# Side-Chain Substitutions in a Nanobody Against a DUF6881 Protein

The target was a DUF6881 domain-containing protein from Pseudomonadota: MSSYIYSKWHNSPENYPVEFYSELNNDRFETRKVEIFKDGSLGFASQKASSKTTKLGIAAVPPLNEIANQAEFDIKTITPQQFEAKWKEATEK

The starting binder was a nanobody (VHH): QLQLVESGGGLVQAGGSMRLSCAASRNTIDLPMGWHRQAPGKQRELVAKIVDGIAAYADSVKGRFTISRDNTKNTVYLQMNSLKVEDTAVYYCAAITAEIFRAYWGQGTQVTVSS

Predicted complex (target, then binder):
């Protein structure tokens, strides 16, 4: 069963993502993701396809409370529908 | 998994110089790294960062502070010149592994600038 999260990286460096939409498997490994950059451009990744600079992580994503306790990141659970909308935006055309 | 240890803080007179070191337990060359500081009663603020070999600074320290990285020693430095009383704070080293949404922090080192 997949879970879906949104994260924001406060004060991310130039050319690094500001926001992340992630689909996680039961072991908390990314199976799809969308990255949003400061200029509003989107990157995406899955096992089958990726945009030029976006890749799936190879380590499990920590539990939400561990991420949320850090001032550098905001994080929340999102619905599958919220993720799919962003995925469609990143991968269309 | 990643440990950061700051050193080099202490007492210095206004106008003086000091260099802080941040030793990492493993190679951090590909990680965004930086220095933050927290003065008494204030929020912690970014002072300097180094990302892909490019340094950036808070306006309050531009021209006075220099961040650098020694890849052979897994160490990041903050050279602080022309120190002011307002620079008094605990200085923290940080490294970010954004792929897993994790920030690593050192324990902090006290810098005290006396007039």
């Amino acid at each position: 069963m997949s879970s879906y999260i949104y994260s924001k990286w406060h004060n991310s460096p130039e050319n690094y993502p500001v926001e992340f939409y992630s689909e996680l498997n039961n072991d908390r490994f990314e199976t799809r993701k969308v990255e949003i950059f400061k200029d509003g451009s989107l990157g995406f990744a899955s096992q089958k396809a990726s945009s030029k600079t976006t890749k799936l992580g190879i380590a499990a994503v920590p539990p939400l409370n561990e991420i949320a306790n850090q001032a550098e990141f905001d994080i929340k659970t999102i619905t599958p529908q919220q993720f799919e909308a962003k995925w469609k935006e990143a991968t269309e055309k | 998994q990643l440990q950061l240890v700051e050193s080099g803080g202490g007492l210095v007179q206004a106008g003086g110089s000091m260099r802080l070191s941040c030793a990492a337990s493993r190679n951090t060359i590909d990680l965004p790294m930086g220095w933050h500081r927290q003065a008494p009663g204030k929020q912690r603020e970014l002072v300097a960062k180094i990302v892909d070999g490019i340094a950036a600074y808070a306006d309050s320290v531009k021209g006075r502070f220099t961040i650098s990285r020694d890849n052979t020693k897994n160490t990041v430095y903050l050279q602080m010149n022309s120190l002011k009383v307002e620079d008094t704070a605990v200085y923290y080293c940080a490294a970010i592994t954004a792929e897993i949404f994790r920030a690593y922090w050192g324990q902090g080192t006290q810098v005290t600038v006396s007039s």

Residues are numbered sequentially along each chain, without an antibody numbering scheme. All structures and binding outcomes described here were computed, not measured.

In the starting model, CDR3 supplied most of the interface. Its F101 sat in a largely hydrophobic pocket formed by target S7, F20, V61, I67 and F73, while I96 and A98 lay against target W9, I100 rested on target A59 and P62, and R102 formed a salt bridge with target E66. Binder P32 in CDR1 and V51 in CDR2 met a target loop carrying P13 and Y16.

Each variant was compared with the parent sequence, meaning the best design up to that point, and only an improvement replaced the parent.

## 1. V51I

Bearing the V51I substitution, the binder was predicted to bind the target less strongly. In CDR2, valine had rested against target P13 and Y16. Isoleucine adds only a methylene group, yet the variant could not be placed reliably on the target, leaving no contacts to explain the decline.

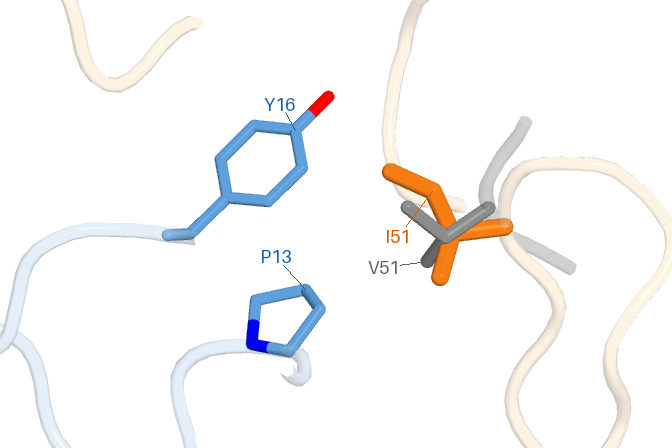
V51I beside target P13 and Y16, with the old side chain in gray, the new one in orange and target residues in blue. Here and below, any dashes link polar atoms that lie close in one sampled model; only those that persist from model to model count as bonds in the text.

## 2. V51I, A56E and T97D

Incorporating V51I, A56E and T97D boosted predicted affinity. Binder I51 retained the contacts with target P13 and Y16. Elsewhere in CDR2, E56 hydrogen-bonded to the backbone of target E14 despite their like charges, whereas alanine had lacked a steady partner. Position 97 in CDR3 made no lasting contact before or after.

Binder K49 also gained hydrogen bonds to the backbone of target N11 and S12, although binder P32 left target Y16. Firmer attachment to this loop may explain the gain, but no single substitution could be credited. All three entered the parent sequence.

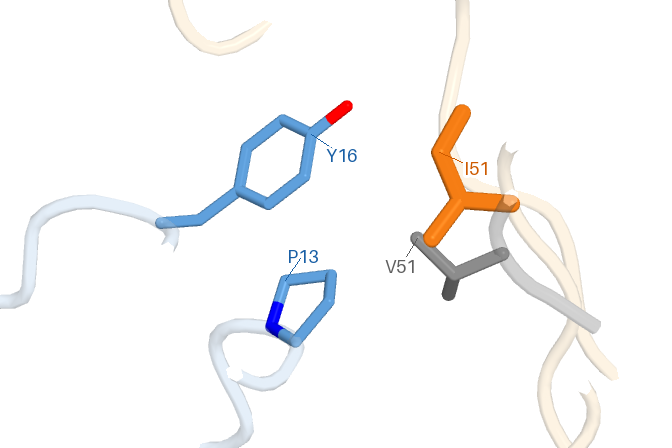
V51I in the triple variant, with target P13 and Y16.

## 3. K49T, E56N and F101T

Next to the parent sequence, the variant with K49T, E56N and F101T was predicted to bind far worse. Binder K49 and E56 had bonded to the target's loop backbone, and F101 had filled the pocket. No dependable model of the complex emerged, and the loss could not be apportioned among the substitutions.

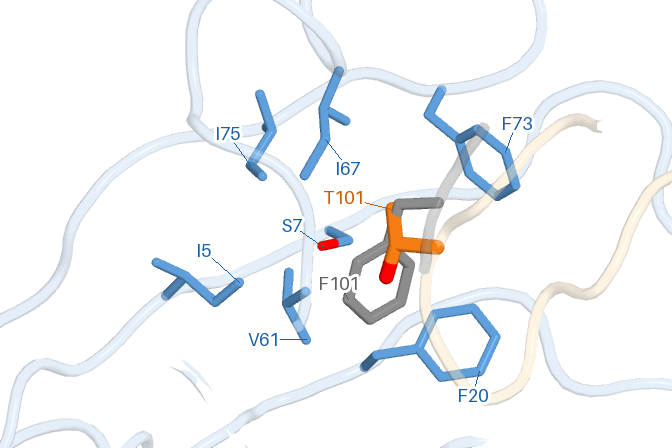
F101T among target I5, S7, F20, V61, I67, F73 and I75.

## 4. I96N

With I96N in CDR3, the binder was expected to bind less strongly. Asparagine touched target W9, E72 and F73, just as isoleucine had. The difference probably lay in chemistry: a polar amide gives up favorable interactions with water when it lies against aromatic rings, a cost that a hydrocarbon side chain avoids.

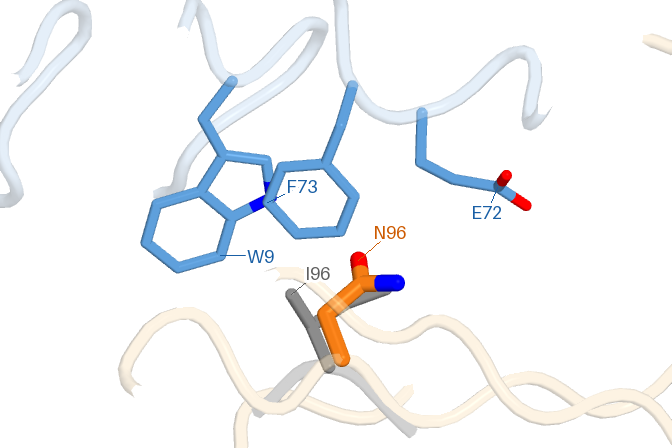
I96N with target W9, E72 and F73.

## 5. E56G

Incorporating E56G left predicted affinity about the same. Glycine lost contact with target E14, and binder K49 lost its bonds to the target backbone, while binder W105 gained a hydrogen bond to target E72. The loop bonds were apparently either modest in value or offset elsewhere. The parent kept E56.

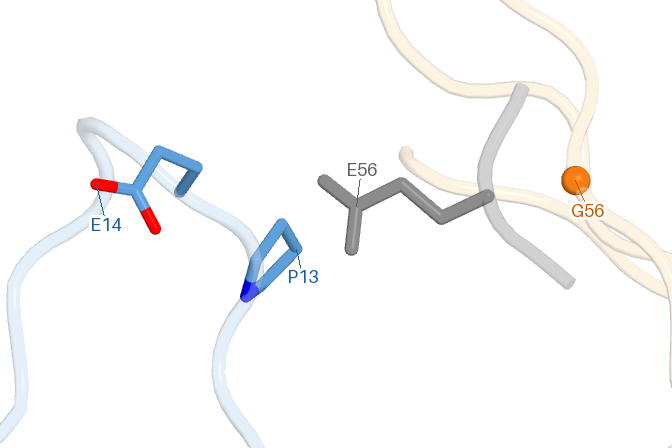
E56G near target P13 and E14.

## 6. A103V

Compared with the parent sequence, the A103V variant was predicted to bind better. This CDR3 position kept its backbone hydrogen bond to target Q70 and its contact with E72, and valine now also packed against target Q70 and F73. Its extra methyl groups plausibly covered surface beyond alanine's reach. Although hydrogen bonds from binder K49 to target S12 and from binder E56 to target E14 disappeared, A103V was carried forward.

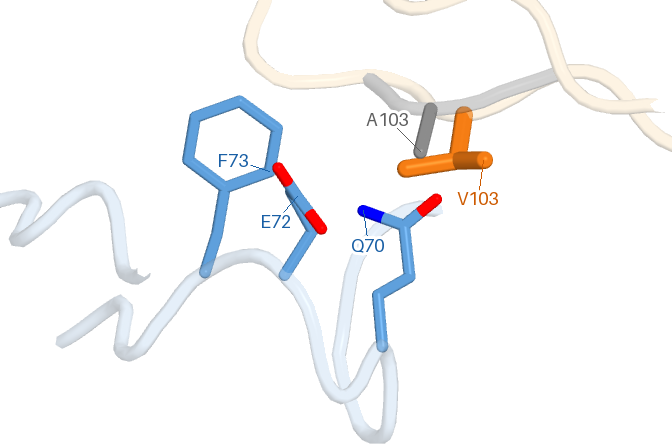
A103V beside target Q70, E72 and F73.

## 7. A98V

Bearing A98V, the binder had essentially unchanged predicted binding strength. Valine at this CDR3 position preserved alanine's contact with target W9 and also reached F20. The added contact brought no evident benefit, so the parent retained alanine.

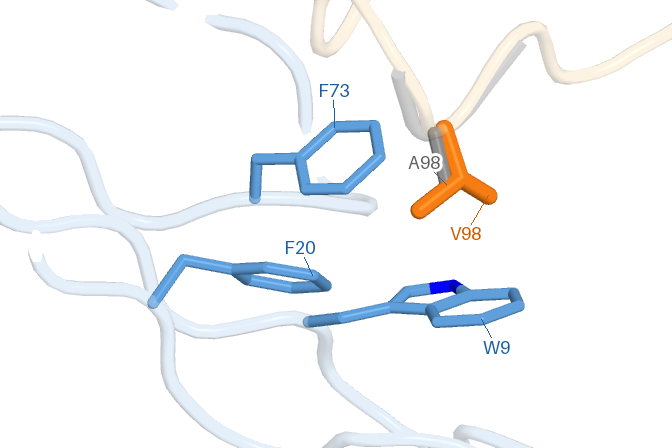
A98V with target W9, F20 and F73.

## 8. F101H

Introducing F101H sharply reduced predicted affinity. In the parent, the phenyl ring lay among target I5, S7, F20, V61, F73 and I75, whereas the variant had no reliable binding geometry. Histidine is aromatic but smaller and more polar, which probably suited this nonpolar lining poorly.

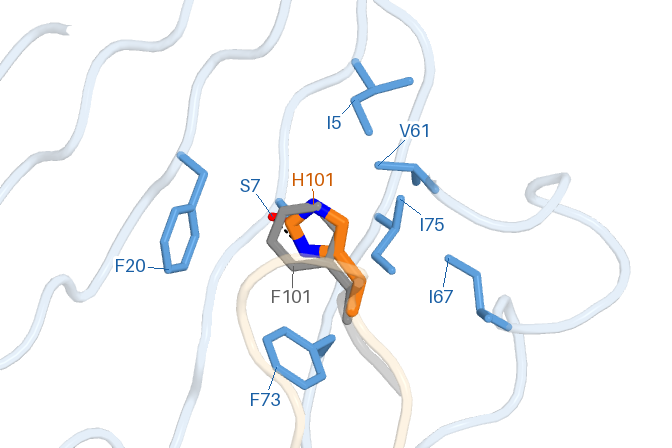
F101H with surrounding target residues, including F20, V61 and F73.

## 9. I100L

Relative to the parent sequence, the I100L variant was predicted to bind far worse. In CDR3, isoleucine had touched target A59, V61 and P62, but leucine reached only P62. Neighboring binder F101 also lost target I5 and I75 while gaining I67. Moving the side-chain branch outward by one carbon may therefore have disturbed both the local fit and the seating of the adjacent ring.

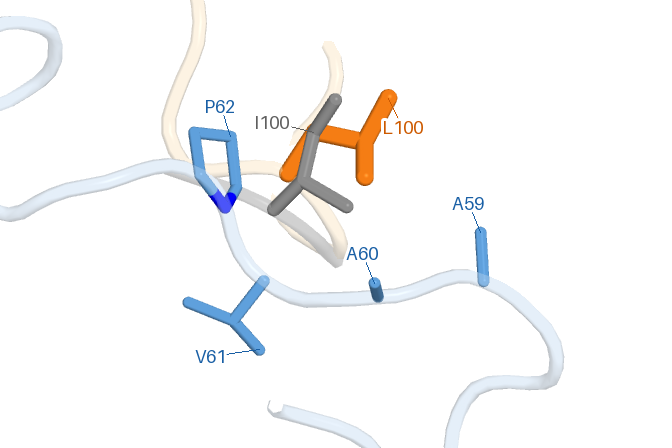
I100L along target A59, A60, V61 and P62.

## 10. F101L

Carrying F101L, the binder was expected to bind much less strongly. The pocket contacts of phenylalanine gave way to a complex that could not be modelled with confidence. Because leucine is also nonpolar, the result suggested that hydrophobicity was insufficient without suitable reach or shape.

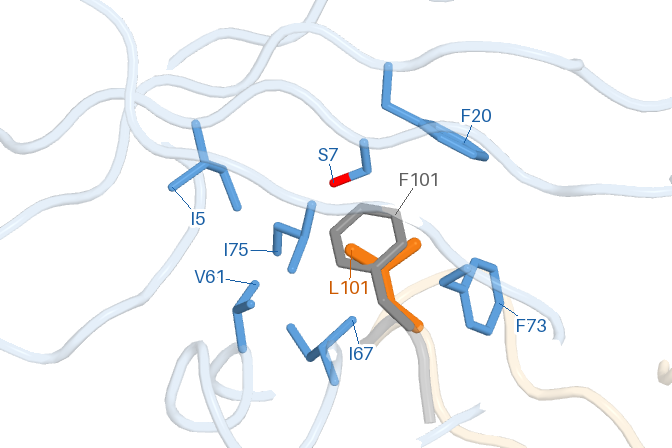
F101L amid target I5, S7, F20, V61, I67, F73 and I75.

## 11. P32T

Incorporating P32T raised predicted affinity. In the parent, this CDR1 proline had touched target W9; threonine lay against target P13 instead. Hydrogen bonds from binder K49 and E56 to the backbone of target S12 and E14, respectively, returned. Removing proline's backbone constraint may have let the binder settle better against the target loop. T32 joined the parent sequence.

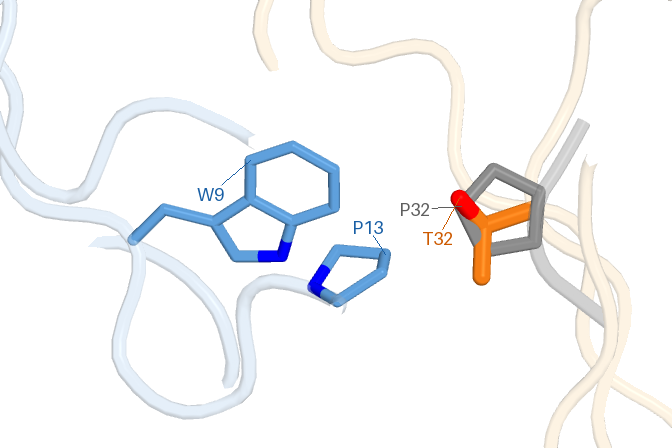
P32T with target W9 and P13.

## 12. E56M

Next to the parent sequence, the E56M variant was predicted to bind worse. Methionine removed the like-charge pairing with target E14 but forfeited the hydrogen bond to its backbone, and only grazed target N11 and P13. Binder T32 also lost target P13, and K49 lost its bond to target S12. Since glycine had been tolerated in an earlier parent, the cost may have come from accommodating a long nonpolar side chain more than from losing glutamate.

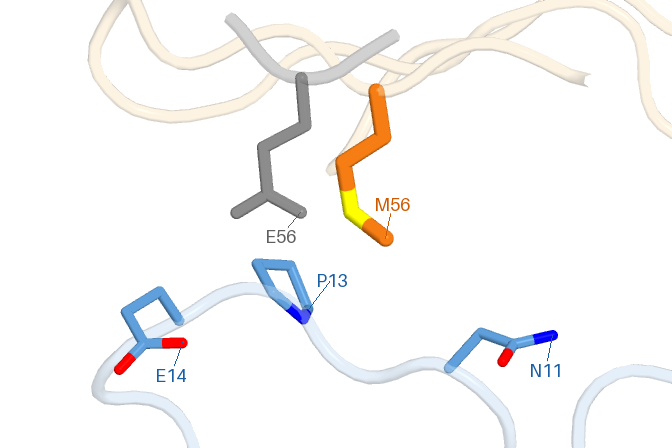
E56M near target N11, P13 and E14.

## 13. F101M

Bearing F101M, the binder was predicted to bind less strongly. Methionine preserved the backbone hydrogen bond to target Q70 and most pocket contacts, but lost target F20. Its flexible chain may have followed the pocket better than leucine or histidine, consistent with the milder penalty, without replacing the packing between aromatic rings.

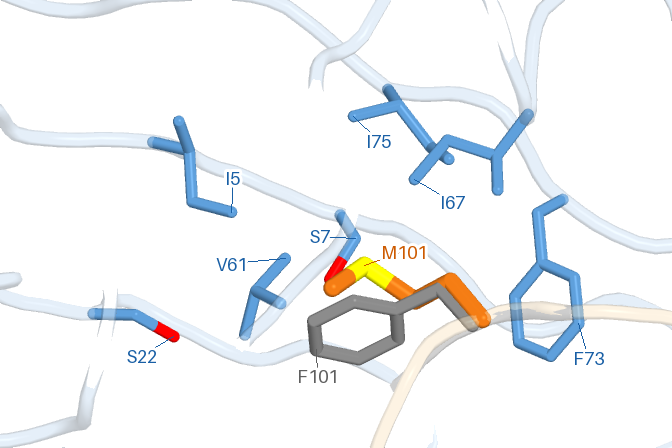
F101M with target I5, S7, S22, V61, I67, F73 and I75.

## 14. D52L, E99V and R102V

Incorporating D52L, E99V and R102V greatly reduced predicted affinity. In CDR2, L52 merely brushed target Y16, to which aspartate had hydrogen-bonded. In CDR3, V99 still touched target G57 but lost glutamate's bonds to the backbone of I58 and A59. Binder V102 kept target P62 but lost I67 and the salt bridge to E66. Removing these polar interactions probably contributed, although their separate effects were unresolved.

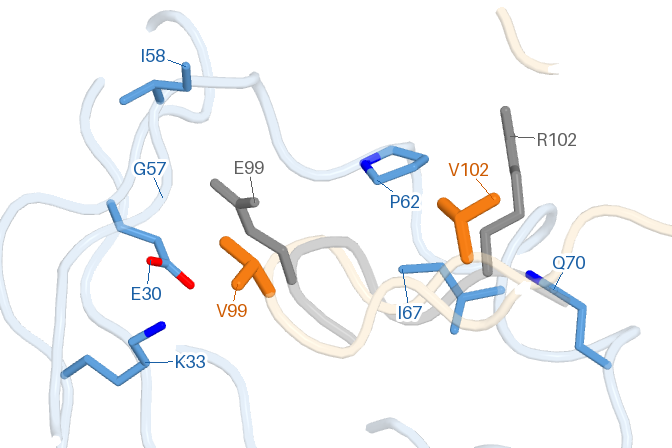
E99V and R102V with target residues including G57, I58, P62 and I67.

## 15. I100R

Against the parent sequence, the I100R variant was predicted to bind far worse. Arginine still contacted target A59 and P62, and the only loss was binder V103's packing against target Q70, so the contacts hardly explained so large a decline. A long, charged side chain may have been costly on this nonpolar patch.

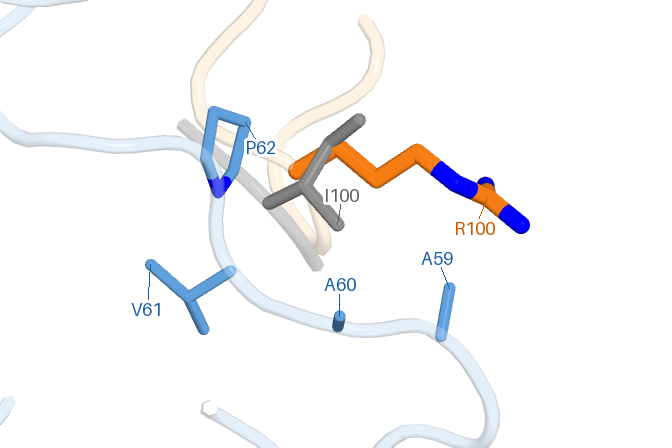
I100R beside target A59, A60, V61 and P62.

## 16. E56N, E99Y and F101Y

With E56N, E99Y and F101Y, the binder was expected to bind much less strongly. Both glutamates had hydrogen-bonded to the target backbone, and the variant yielded no trustworthy bound structure. Tyrosine's hydroxyl at position 101 might have fitted the pocket poorly, but its effect was not isolated.

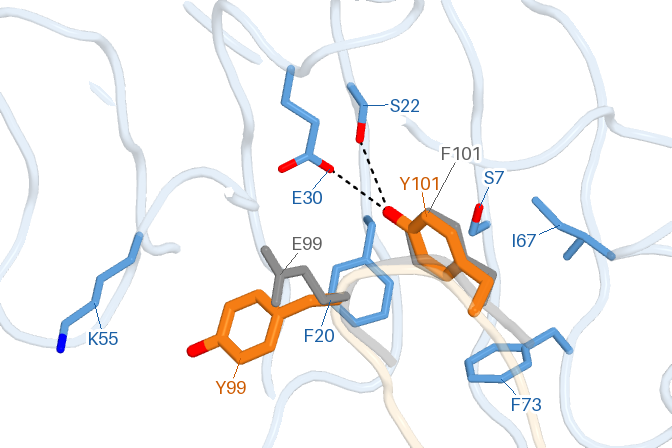
F101Y and E99Y with target S7, F20, S22, E30, K55, I67 and F73.

## 17. T32I, E56R and R102N

Introducing T32I, E56R and R102N steeply lowered predicted affinity. Binder I32 kept target P13 and added W9, but R56 found no steady partner, despite carrying a charge opposite to that of target E14. Binder N102 made only glancing contacts in place of arginine's packing and salt bridge to target E66. Variant 14 had also lost that bridge, which suggested a role for R102 without isolating it.

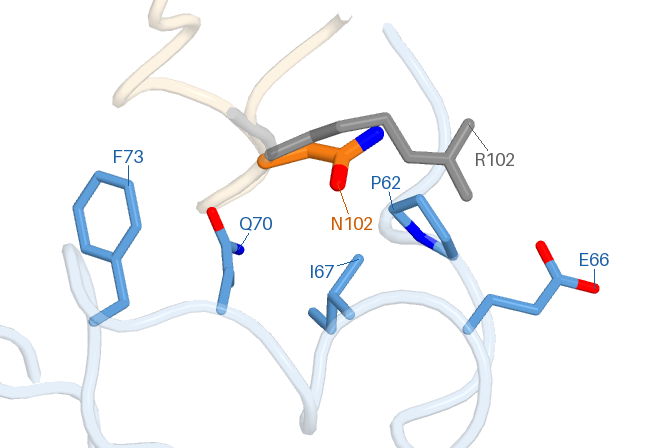
R102N near target P62, E66, I67, Q70 and F73.

## 18. I51F

Next to the parent sequence, the I51F variant was predicted to bind far worse. Phenylalanine touched target P13 and Y16, as isoleucine had, but neighboring binder D52 lost its hydrogen bond to Y16. The bulkier ring may have pushed this part of CDR2 out of position.

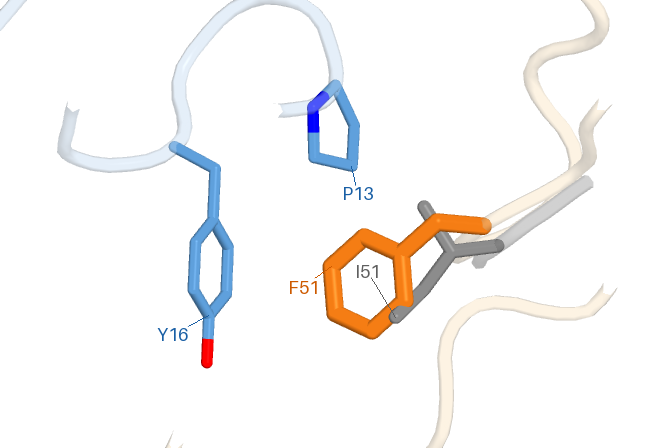
I51F beside target P13 and Y16.

## The resulting design and the target's preferences

The best design overall was variant 11: QLQLVESGGGLVQAGGSMRLSCAASRNTIDLTMGWHRQAPGKQRELVAKIIDGIAEYADSVKGRFTISRDNTKNTVYLQMNSLKVEDTAVYYCAAIDAEIFRVYWGQGTQVTVSS

It carried P32T, V51I, A56E, T97D and A103V and was predicted to bind far better than the starting nanobody. Confidence in its modelled interface was moderate.

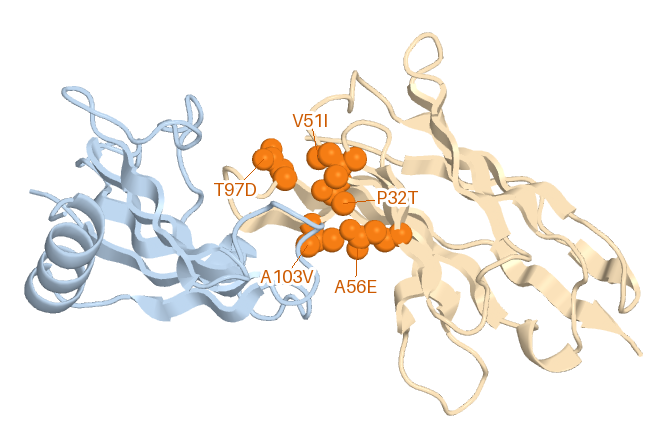
The whole final complex, with the target in pale blue, the binder in pale orange and side chains that differ from the start as orange spheres.

The predictions favored a closely fitted hydrophobic core in CDR3: phenylalanine at binder position 101 for the pocket around target F20 and F73, isoleucine at 100 against target A59 and P62, isoleucine at 96 beside target W9, and valine at 103 against target Q70, E72 and F73. Binder position 98 accepted alanine or valine.

Around this core, they favored threonine over proline at binder position 32 and glutamate or glycine at 56. Isoleucine at 51 was preferred to phenylalanine, but had succeeded valine only alongside A56E and T97D. Retaining the hydrogen bonds of binder K49, D52 and E99 and the salt bridge of R102 also appeared favorable, although that evidence came from combined substitutions.

The predictions disfavored polar or charged side chains at binder positions 96, 100 and 101, aromatic bulk at 51 and methionine at 56. Even leucine at 100 or 101 sharply reduced predicted affinity, suggesting that this target requires a particular side-chain shape as well as hydrophobicity.